# A nanobody against a DUF424 family protein

The starting design was a 124-residue nanobody, modelled against a DUF424 family protein from *Candidatus* Nanopusillus sp., possibly a single domain of it. None of these nanobodies was made or assayed, so every structure and every effect on binding is a prediction.

Target: MRAYINIYESLQGKIITLCDEELLGRTIKQSDMKYNIGEFYKGELVNLSKVDKEFFEDVSSIHAIGKNVIKRLLDIGIINREDLNKVRYIGDVPILLIFYV

Starting nanobody: QVQLVESGGGLVQAGGSLTLSCVASGRTARLFAMGWFRQAPGKEREFVAAIVLLSDVTNYADSVKGRFTISRDDAKNTVYLQMNSLKPEETAVYYCAAAVYPGGYDRPGAYAYWGQGTQVTVSS

Modelled complex:
Amino acid sequence: MRAYINIYESLQGKIITLCDEELLGRTIKQSDMKYNIGEFYKGELVNLSKVDKEFFEDVSSIHAIGKNVIKRLLDIGIINREDLNKVRYIGDVPILLIFYV
Amino acid sequence: QVQLVESGGGLVQAGGSLTLSCVASGRTARLFAMGWFRQAPGKEREFVAAIVLLSDVTNYADSVKGRFTISRDDAKNTVYLQMNSLKPEETAVYYCAAAVYPGGYDRPGAYAYWGQGTQVTVSS
């Protein structure tokens, strides 16, 4: 299973974005709201099986869009079941934003 | 944080082959890509090859395509450069480099960590 991963540096640590392969470039809609999944999520297409917990050392925030990236974060223990309550949907697309101190 | 140590350089005759190794140590789990550059005396550092560690996608300079192969061994944190059909003009110091960000692998500025280099000399 593949996904786009990007990394931005901040004063608090890394900002890591993850986006399911099929979602990059889409405009997703709910009611009057449109959201284009664009350059913020564009990075390198990677195999999610190679993305392990240690990749997220010193992370300041995680921006995940799509079922597969969220499942991977759960599987490797970066998020837990309680964090799934923070998932929001635009249409049928799940979005998870996590900020650390 | 990350140290890179190259090995495998030496003297080889034109048409010959050589394998370079780069061992990464330290906080290597966060590395996104590793690459090879080379620098001949009086010239700028030149891109040779790169591999994305999270996908095994490879990139090569046009001048080495078909003759050089970059590969890696996750178990040993090691990246290899197999160089075949070597030419005298490929005499240079070869540097291993590691990136923590995606993209721009053909540019030295994309790489945060560098090895000290290994000399490759190709005699005619």
């Amino acid at each position: 299973m593949r996904a786009y991963i990007n990394i931005y540096e901040s004063l608090q640590g890394k900002i890591i974005t993850l986006c399911d392969e099929e979602l990059l470039g889409r405009t997703i809609k709910q009611s009057d709201m449109k959201y284009n999944i664009g350059e913020f999520y564009k990075g390198e297409l990677v195999n999610l099986s190679k993305v392990d917990k240690e990749f997220f050392e010193d992370v300041s925030s995680i921006h995940a869009i799509g079922k597969n990236v969220i499942k991977r974060l759960l599987d490797i223990g970066i998020i837990n079941r309680e964090d799934l309550n923070k998932v929001r949907y635009i249409g049928d697309v799940p979005i998870l934003l996590i900020f650390y101190v | 944080q990350v140290q890179l140590v190259e090995s495998g350089g030496g003297l080889v005759q034109a048409g010959g082959s050589l394998t370079l190794s780069c061992v990464a140590s330290g906080r290597t789990a966060r590395l996104f890509a590793m690459g090879w550059f080379r620098q001949a005396p009086g010239k700028e550092r030149e891109f040779v090859a790169a591999i994305v560690l999270l996908s095994d996608v490879t990139n090569y300079a046009d001048s080495v395509k078909g003759r050089f192969t970059i590969s890696r061994d996750d178990a040993k944190n090691t990246v290899y450069l197999q160089m075949n059909s070597l030419k005298p003009e490929e005499t240079a110091v070869y540097y291993c480099a590691a990136a923590v960000y995606p993209g721009g692998y053909d540019r030295p500025g994309a790489y945060a960590y560098w090895g000290q280099g290994t000399q490759v000399t190709v005699s005619s």

Residues are numbered sequentially along each chain, without an antibody numbering scheme.

All three binding loops reached the target. In CDR1, Arg27 formed salt bridges with target Glu57 and Asp58, Ala29 rested against target Glu54, and Phe32 lay against target Ile7, Glu44 and Phe55. In CDR2, Val52 touched target Glu44, Leu54 nestled against target Val46, Lys50 and Phe55, and Asp56 paired with that lysine. From CDR3, Tyr101, Pro102 and Tyr105 covered the strands around target Ile7 and Glu44. The nanobody's Arg30 and Arg72 sat near like charges, target Lys14 and Lys50 respectively.

Each round made one substitution in the nanobody and compared it with the working design, the best sequence up to that point.

## CDR1 and the target's Phe55–Asp58 stretch

The first round, F32N, was predicted to be strongly deleterious. The phenylalanine had lain against target Ile7, Glu44 and Phe55, and with asparagine the nanobody could no longer be placed reliably. A short, polar amide is a poor partner for isoleucine and phenylalanine, so the likely cause was lost hydrophobic contact.

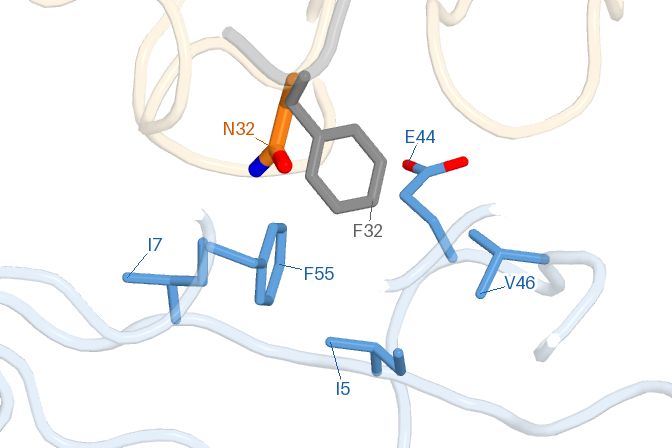
F32N is shown with target Ile5, Ile7, Glu44, Val46 and Phe55, with the old side chain in gray, the new one in orange and the target's residues in blue. Dashes in these pictures mark polar contacts in a single prediction; the description keeps to bonds found in a majority of the models.

R27T was predicted to be deleterious. Arg27 had bridged to target Glu57 and Asp58, whereas the threonine variant gave no trustworthy binding mode. Threonine has neither the reach nor the charge to engage those carboxylates in the same way, which probably explains the loss. The starting sequence remained the working design.

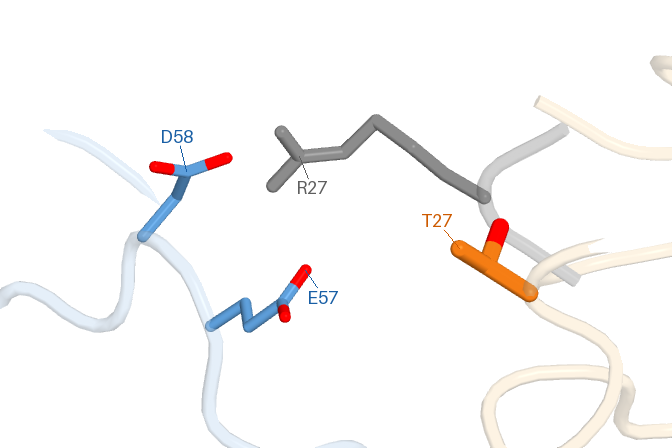
R27T is shown beside target Glu57 and Asp58.

## The target's strands at Ile7 and Glu44

In CDR3, Y101K was predicted to be beneficial, and it was carried forward. The tyrosine had touched target Ile7 and hydrogen-bonded to Glu9; lysine kept the first contact and gave up the second. Elsewhere, Phe32 reached target Val46, Pro102 reached target Ile7, and framework Asp74 formed a salt bridge with target Lys50. The gain may have come from this resettling, or from a positive charge near Glu9, although lysine made no salt bridge there.

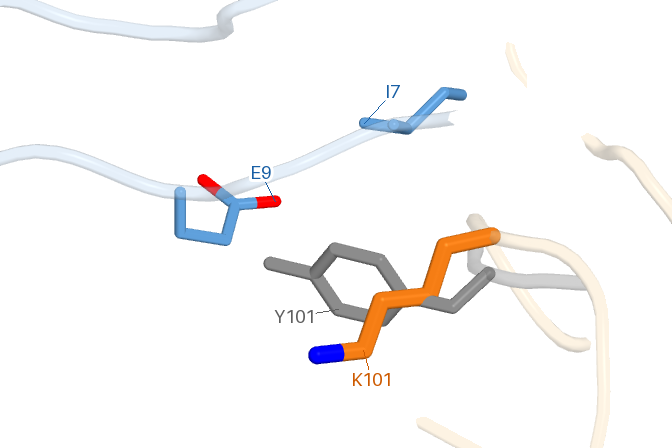
Y101K is shown with target Ile7 and Glu9.

Further along that loop, Y105E was predicted to be deleterious. Tyr105 had hydrogen-bonded to target Glu44, and the substitution put one carboxylate next to another. The backbone of the nanobody's Gly103 picked up a hydrogen bond to Glu44, but Phe32 lost target Ile7, Val52 lost Glu44, and the Asp74 salt bridge broke. Repulsion plausibly disturbed the surrounding fit, and tyrosine stayed.

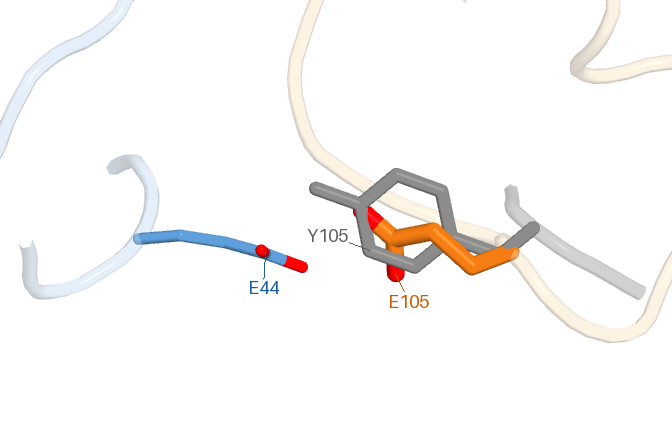
Y105E is shown next to target Glu44.

The next round, V52R in CDR2, was predicted to be strongly beneficial and joined Y101K in the working design. Like valine, arginine lay against target Glu44, with no salt bridge evident. Phe32 traded target Glu44 and Val46 for Ile5, Tyr105 settled against Glu44, and Lys101 left target Ile7. A long, positive side chain should suit this acidic neighbourhood, but the contacts alone did not explain so large a gain.

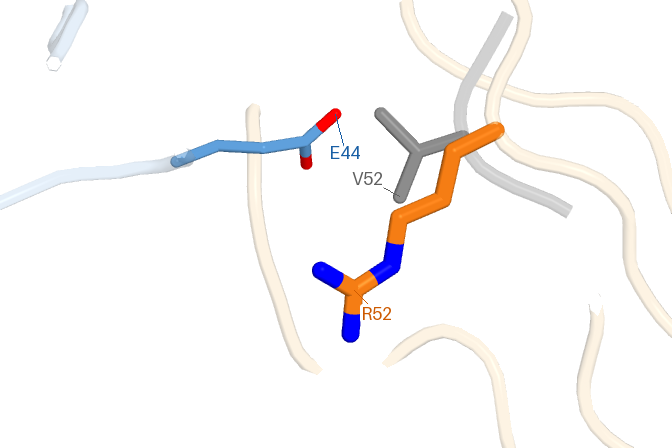
V52R is shown against target Glu44.

Back in CDR1, F32M was predicted to be beneficial, and it too was adopted. Phenylalanine had by then been touching target Ile5, Ile7 and Phe55; methionine kept Ile7 and Phe55. The nearby Arg30 exchanged a salt bridge it had acquired with target Asp58 for a hydrogen bond to the backbone of Glu57. Taken with the asparagine result, this suggested that the position needed a sizeable nonpolar group, and that a flexible chain could fit better than a rigid ring.

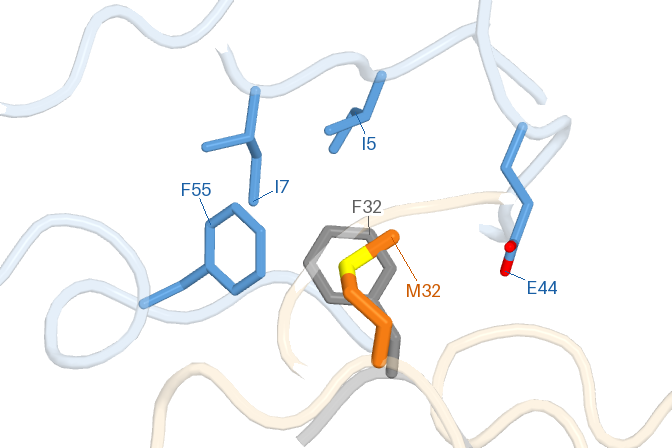
F32M is shown among target Ile5, Ile7, Glu44 and Phe55.

P102E, in CDR3, was predicted to be strongly deleterious and was discarded. Proline had sat against target Asn6, Ile7 and Glu44, while glutamate touched only Gly43 and Glu44. Other nanobody residues came away too: Met32 from target Ile7, Arg52 from Glu44, and Lys101 from Glu9, against which it had come to rest. The likely trouble was replacing a nonpolar surface with a negative charge beside Glu44.

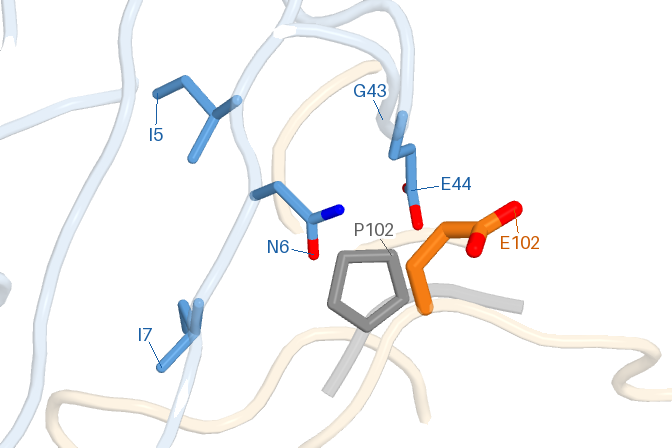
P102E is shown with target Ile5, Asn6, Ile7, Gly43 and Glu44.

The prediction for Y105R was neutral, so tyrosine was retained. Arginine replaced the tyrosine's hydrogen bond and close fit to target Glu44 with a salt bridge, and Arg52 now bridged to that glutamate as well. Pro102 gained target Gly43, but Met32 lost target Ile7. The new ion pairs may simply have offset the lost nonpolar contact. Either hydrogen-bond donor seemed acceptable here, unlike the acid tried earlier.

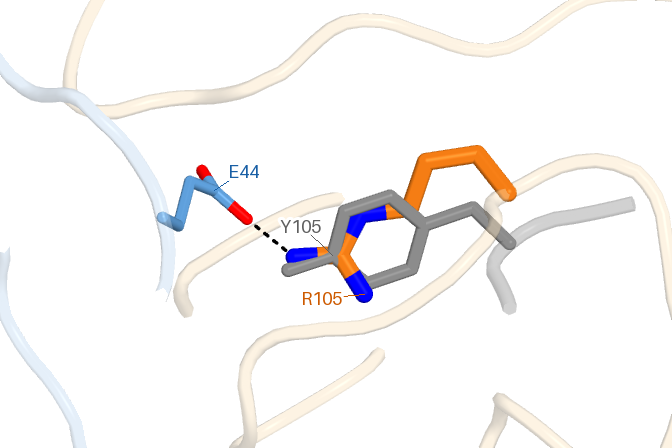
Y105R is shown beside target Glu44.

## CDR2 and the surface around target Val46 and Lys50

L54E was predicted to be strongly deleterious. The nanobody's Leu54 had fitted against target Val46, Lys50 and Phe55, its backbone hydrogen-bonded to that of Asn47. The glutamate variant had no dependable placement. Although a target lysine was close, the site was largely hydrophobic, and burying a carboxylate there would probably cost more than an ion pair could repay.

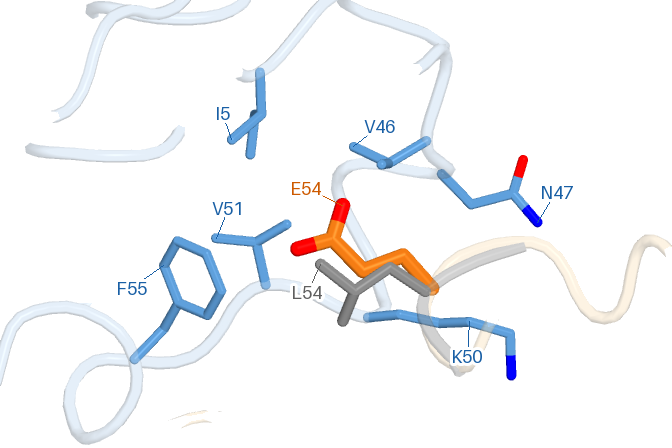
L54E, laid onto the earlier design's pose, is shown with target Ile5, Val46, Asn47, Lys50, Val51 and Phe55.

One residue along, S55G was also predicted to be strongly deleterious. The nanobody's serine only grazed target Leu45, Val46, Asn47 and Lys50; glycine still brushed the last two, and Arg30 lost its contact with target Phe55. Such small changes hardly explained the result. Glycine may have loosened the loop that positions Leu54.

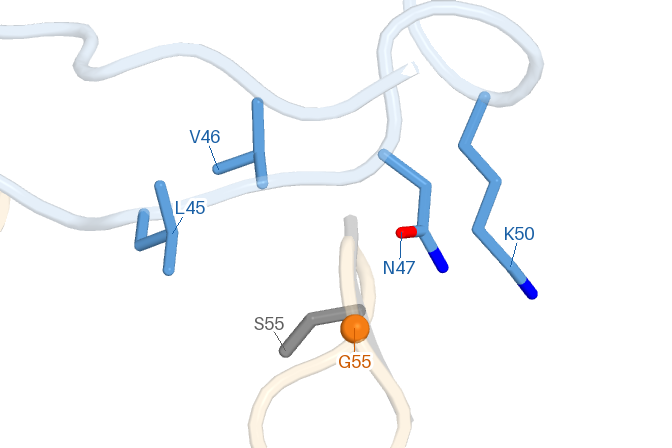
S55G is shown near target Leu45, Val46, Asn47 and Lys50.

A larger side chain there, S55L, was likewise predicted to be strongly deleterious. Leucine made real contact with target Val46, which serine had only skimmed. In CDR1, however, Arg30 came away from target Lys14 and Phe55, and Met32 from target Ile7. The extra bulk seemed to shift the nanobody, buying a local contact at the expense of another loop.

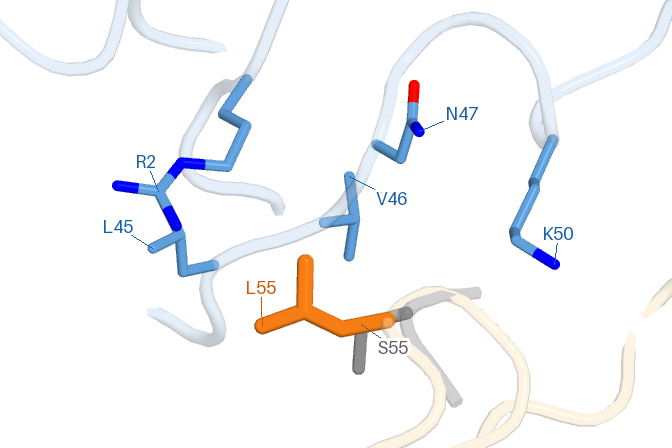
S55L is shown with target Arg2, Leu45, Val46, Asn47 and Lys50.

For D56T, the predicted effect was deleterious. Asp56 had formed a salt bridge with target Lys50, whereas threonine made no persistent contact with the target, and Pro102 also slipped off target Asn6. An uncharged hydroxyl was apparently no replacement for the carboxylate, so aspartate was kept.

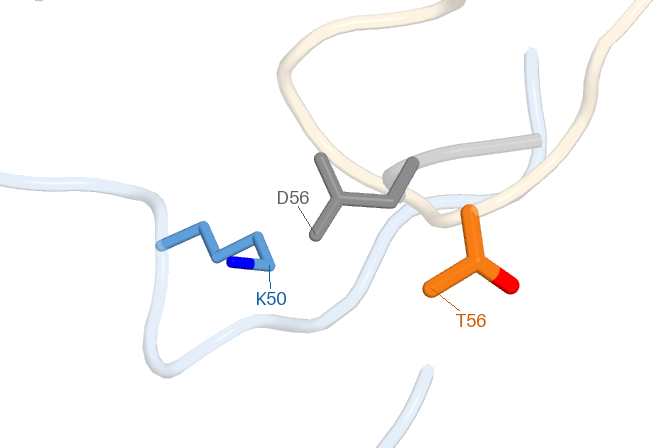
D56T is shown beside target Lys50.

S55P was predicted to be strongly deleterious. In place of serine's light touch on target Leu45, Val46, Asn47 and Lys50, proline left the whole binding mode uncertain. It restricts the backbone and removes an amide hydrogen, right beside Leu54's backbone bond to the target. Together, the glycine, leucine and proline results suggested that serine mattered for the shape of the loop and its close approach to the target.

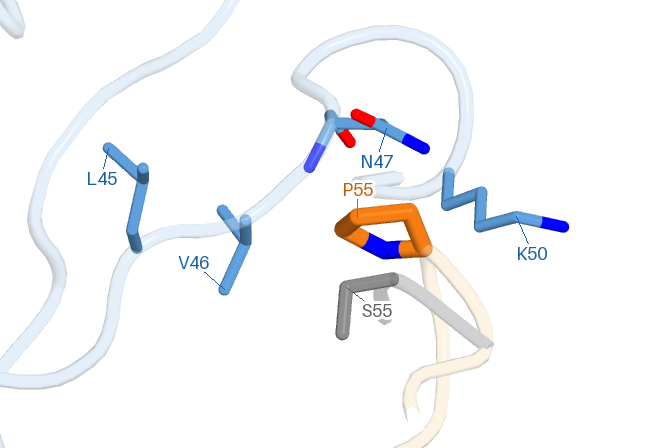
S55P, laid onto the earlier design's pose, is shown near target Leu45, Val46, Asn47 and Lys50.

The next round, L54W, was predicted to be strongly deleterious, leaving the working design unchanged. Leucine had fitted among target Val46, Lys50 and Phe55, but no reliable complex emerged with tryptophan. The indole was probably too large to allow that fit and the backbone bond to target Asn47. Considered alongside L54E, this implied that both size and nonpolar character mattered.

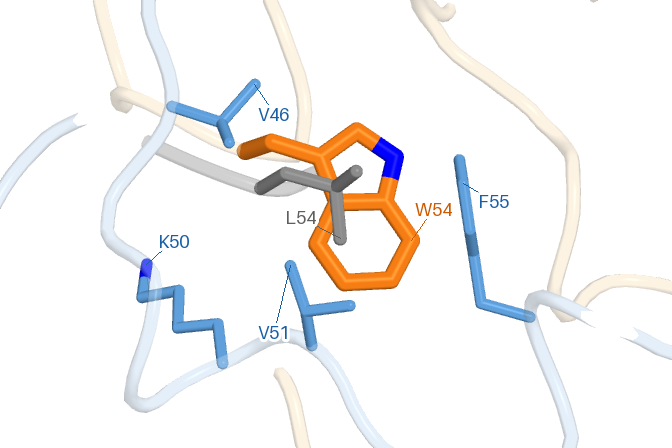
L54W is shown with target Val46, Lys50, Val51 and Phe55.

## CDR2 and CDR3 around target Glu44

R52F was predicted to be deleterious, and arginine stayed. Phenylalanine lay against target Glu44 just as arginine had, while Arg30 lost its hydrogen bond to the backbone of target Glu57. Valine, arginine and phenylalanine all touched Glu44, so contact alone did not distinguish them. Arginine's advantage over both nonpolar residues plausibly came from its charge.

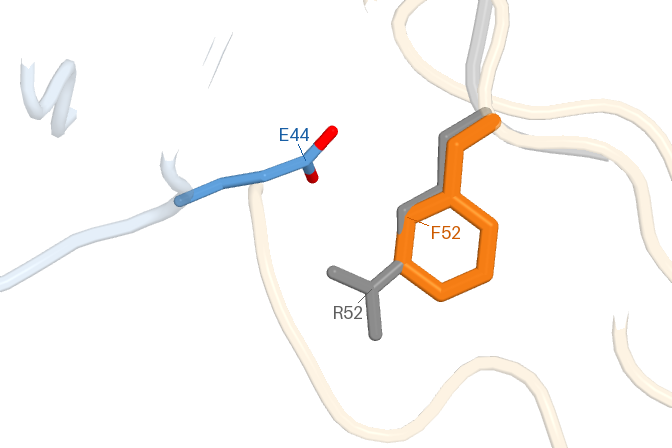
R52F is shown against target Glu44.

P102I was predicted to be neutral and was not adopted. Isoleucine reproduced proline's contacts with target Asn6, Ile7 and Glu44, although Arg30 lost target Phe55 and Lys101 lost target Glu9. The proline ring therefore appeared dispensable. Set against P102E, the result pointed to a need for a compact nonpolar side chain.

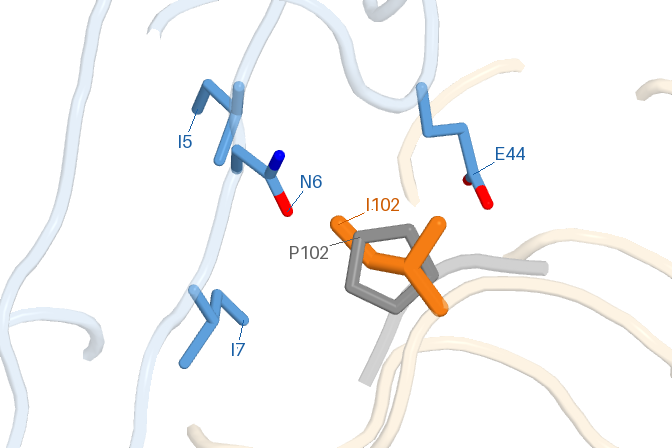
P102I is shown with target Ile5, Asn6, Ile7 and Glu44.

## The complex and what the target wants

The best design overall was F32M+V52R+Y101K. It had a confidently modelled interface and was predicted to bind far better than the starting nanobody.

Final nanobody: QVQLVESGGGLVQAGGSLTLSCVASGRTARLMAMGWFRQAPGKEREFVAAIRLLSDVTNYADSVKGRFTISRDDAKNTVYLQMNSLKPEETAVYYCAAAVKPGGYDRPGAYAYWGQGTQVTVSS

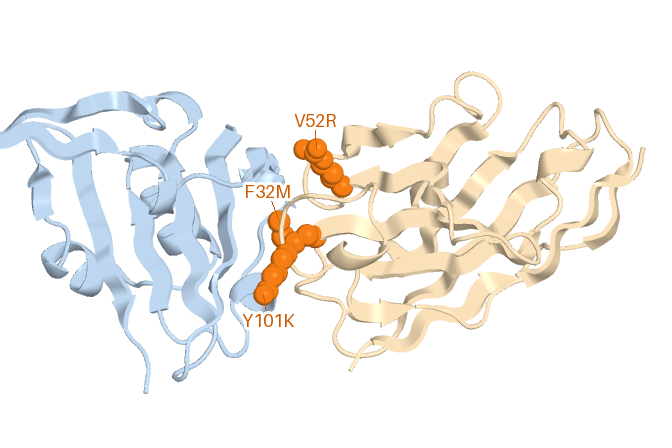
The whole final complex is shown with the target in pale blue, the nanobody in pale orange and the side chains of F32M+V52R+Y101K as orange spheres.

The predictions favored well-fitted nonpolar side chains over the target's Ile7, Val46 and Phe55. On the nanobody, that meant leucine at 54, with its backbone bond to target Asn47, methionine over phenylalanine at 32, and proline or isoleucine at 102. Asparagine at 32, glutamate at 54 or 102, and tryptophan at 54 were the choices to avoid.

Around that patch, the predictions favored complementary charge: Arg27 for target Asp58, Asp56 for target Lys50, Lys101 by target Glu9, and Arg52 by target Glu44. Threonine at 27 or 56 and phenylalanine at 52 were disfavored. Position 105 accepted tyrosine or arginine as a partner for Glu44, while an acid facing that residue fared worse from either CDR3 position tried.

The predictions also favored keeping the nanobody's Ser55, which made little contact yet tolerated none of glycine, leucine or proline. On this target, a new contact was worth judging by what happened across all three loops, since an added salt bridge or hydrophobic contact could be cancelled by losses elsewhere.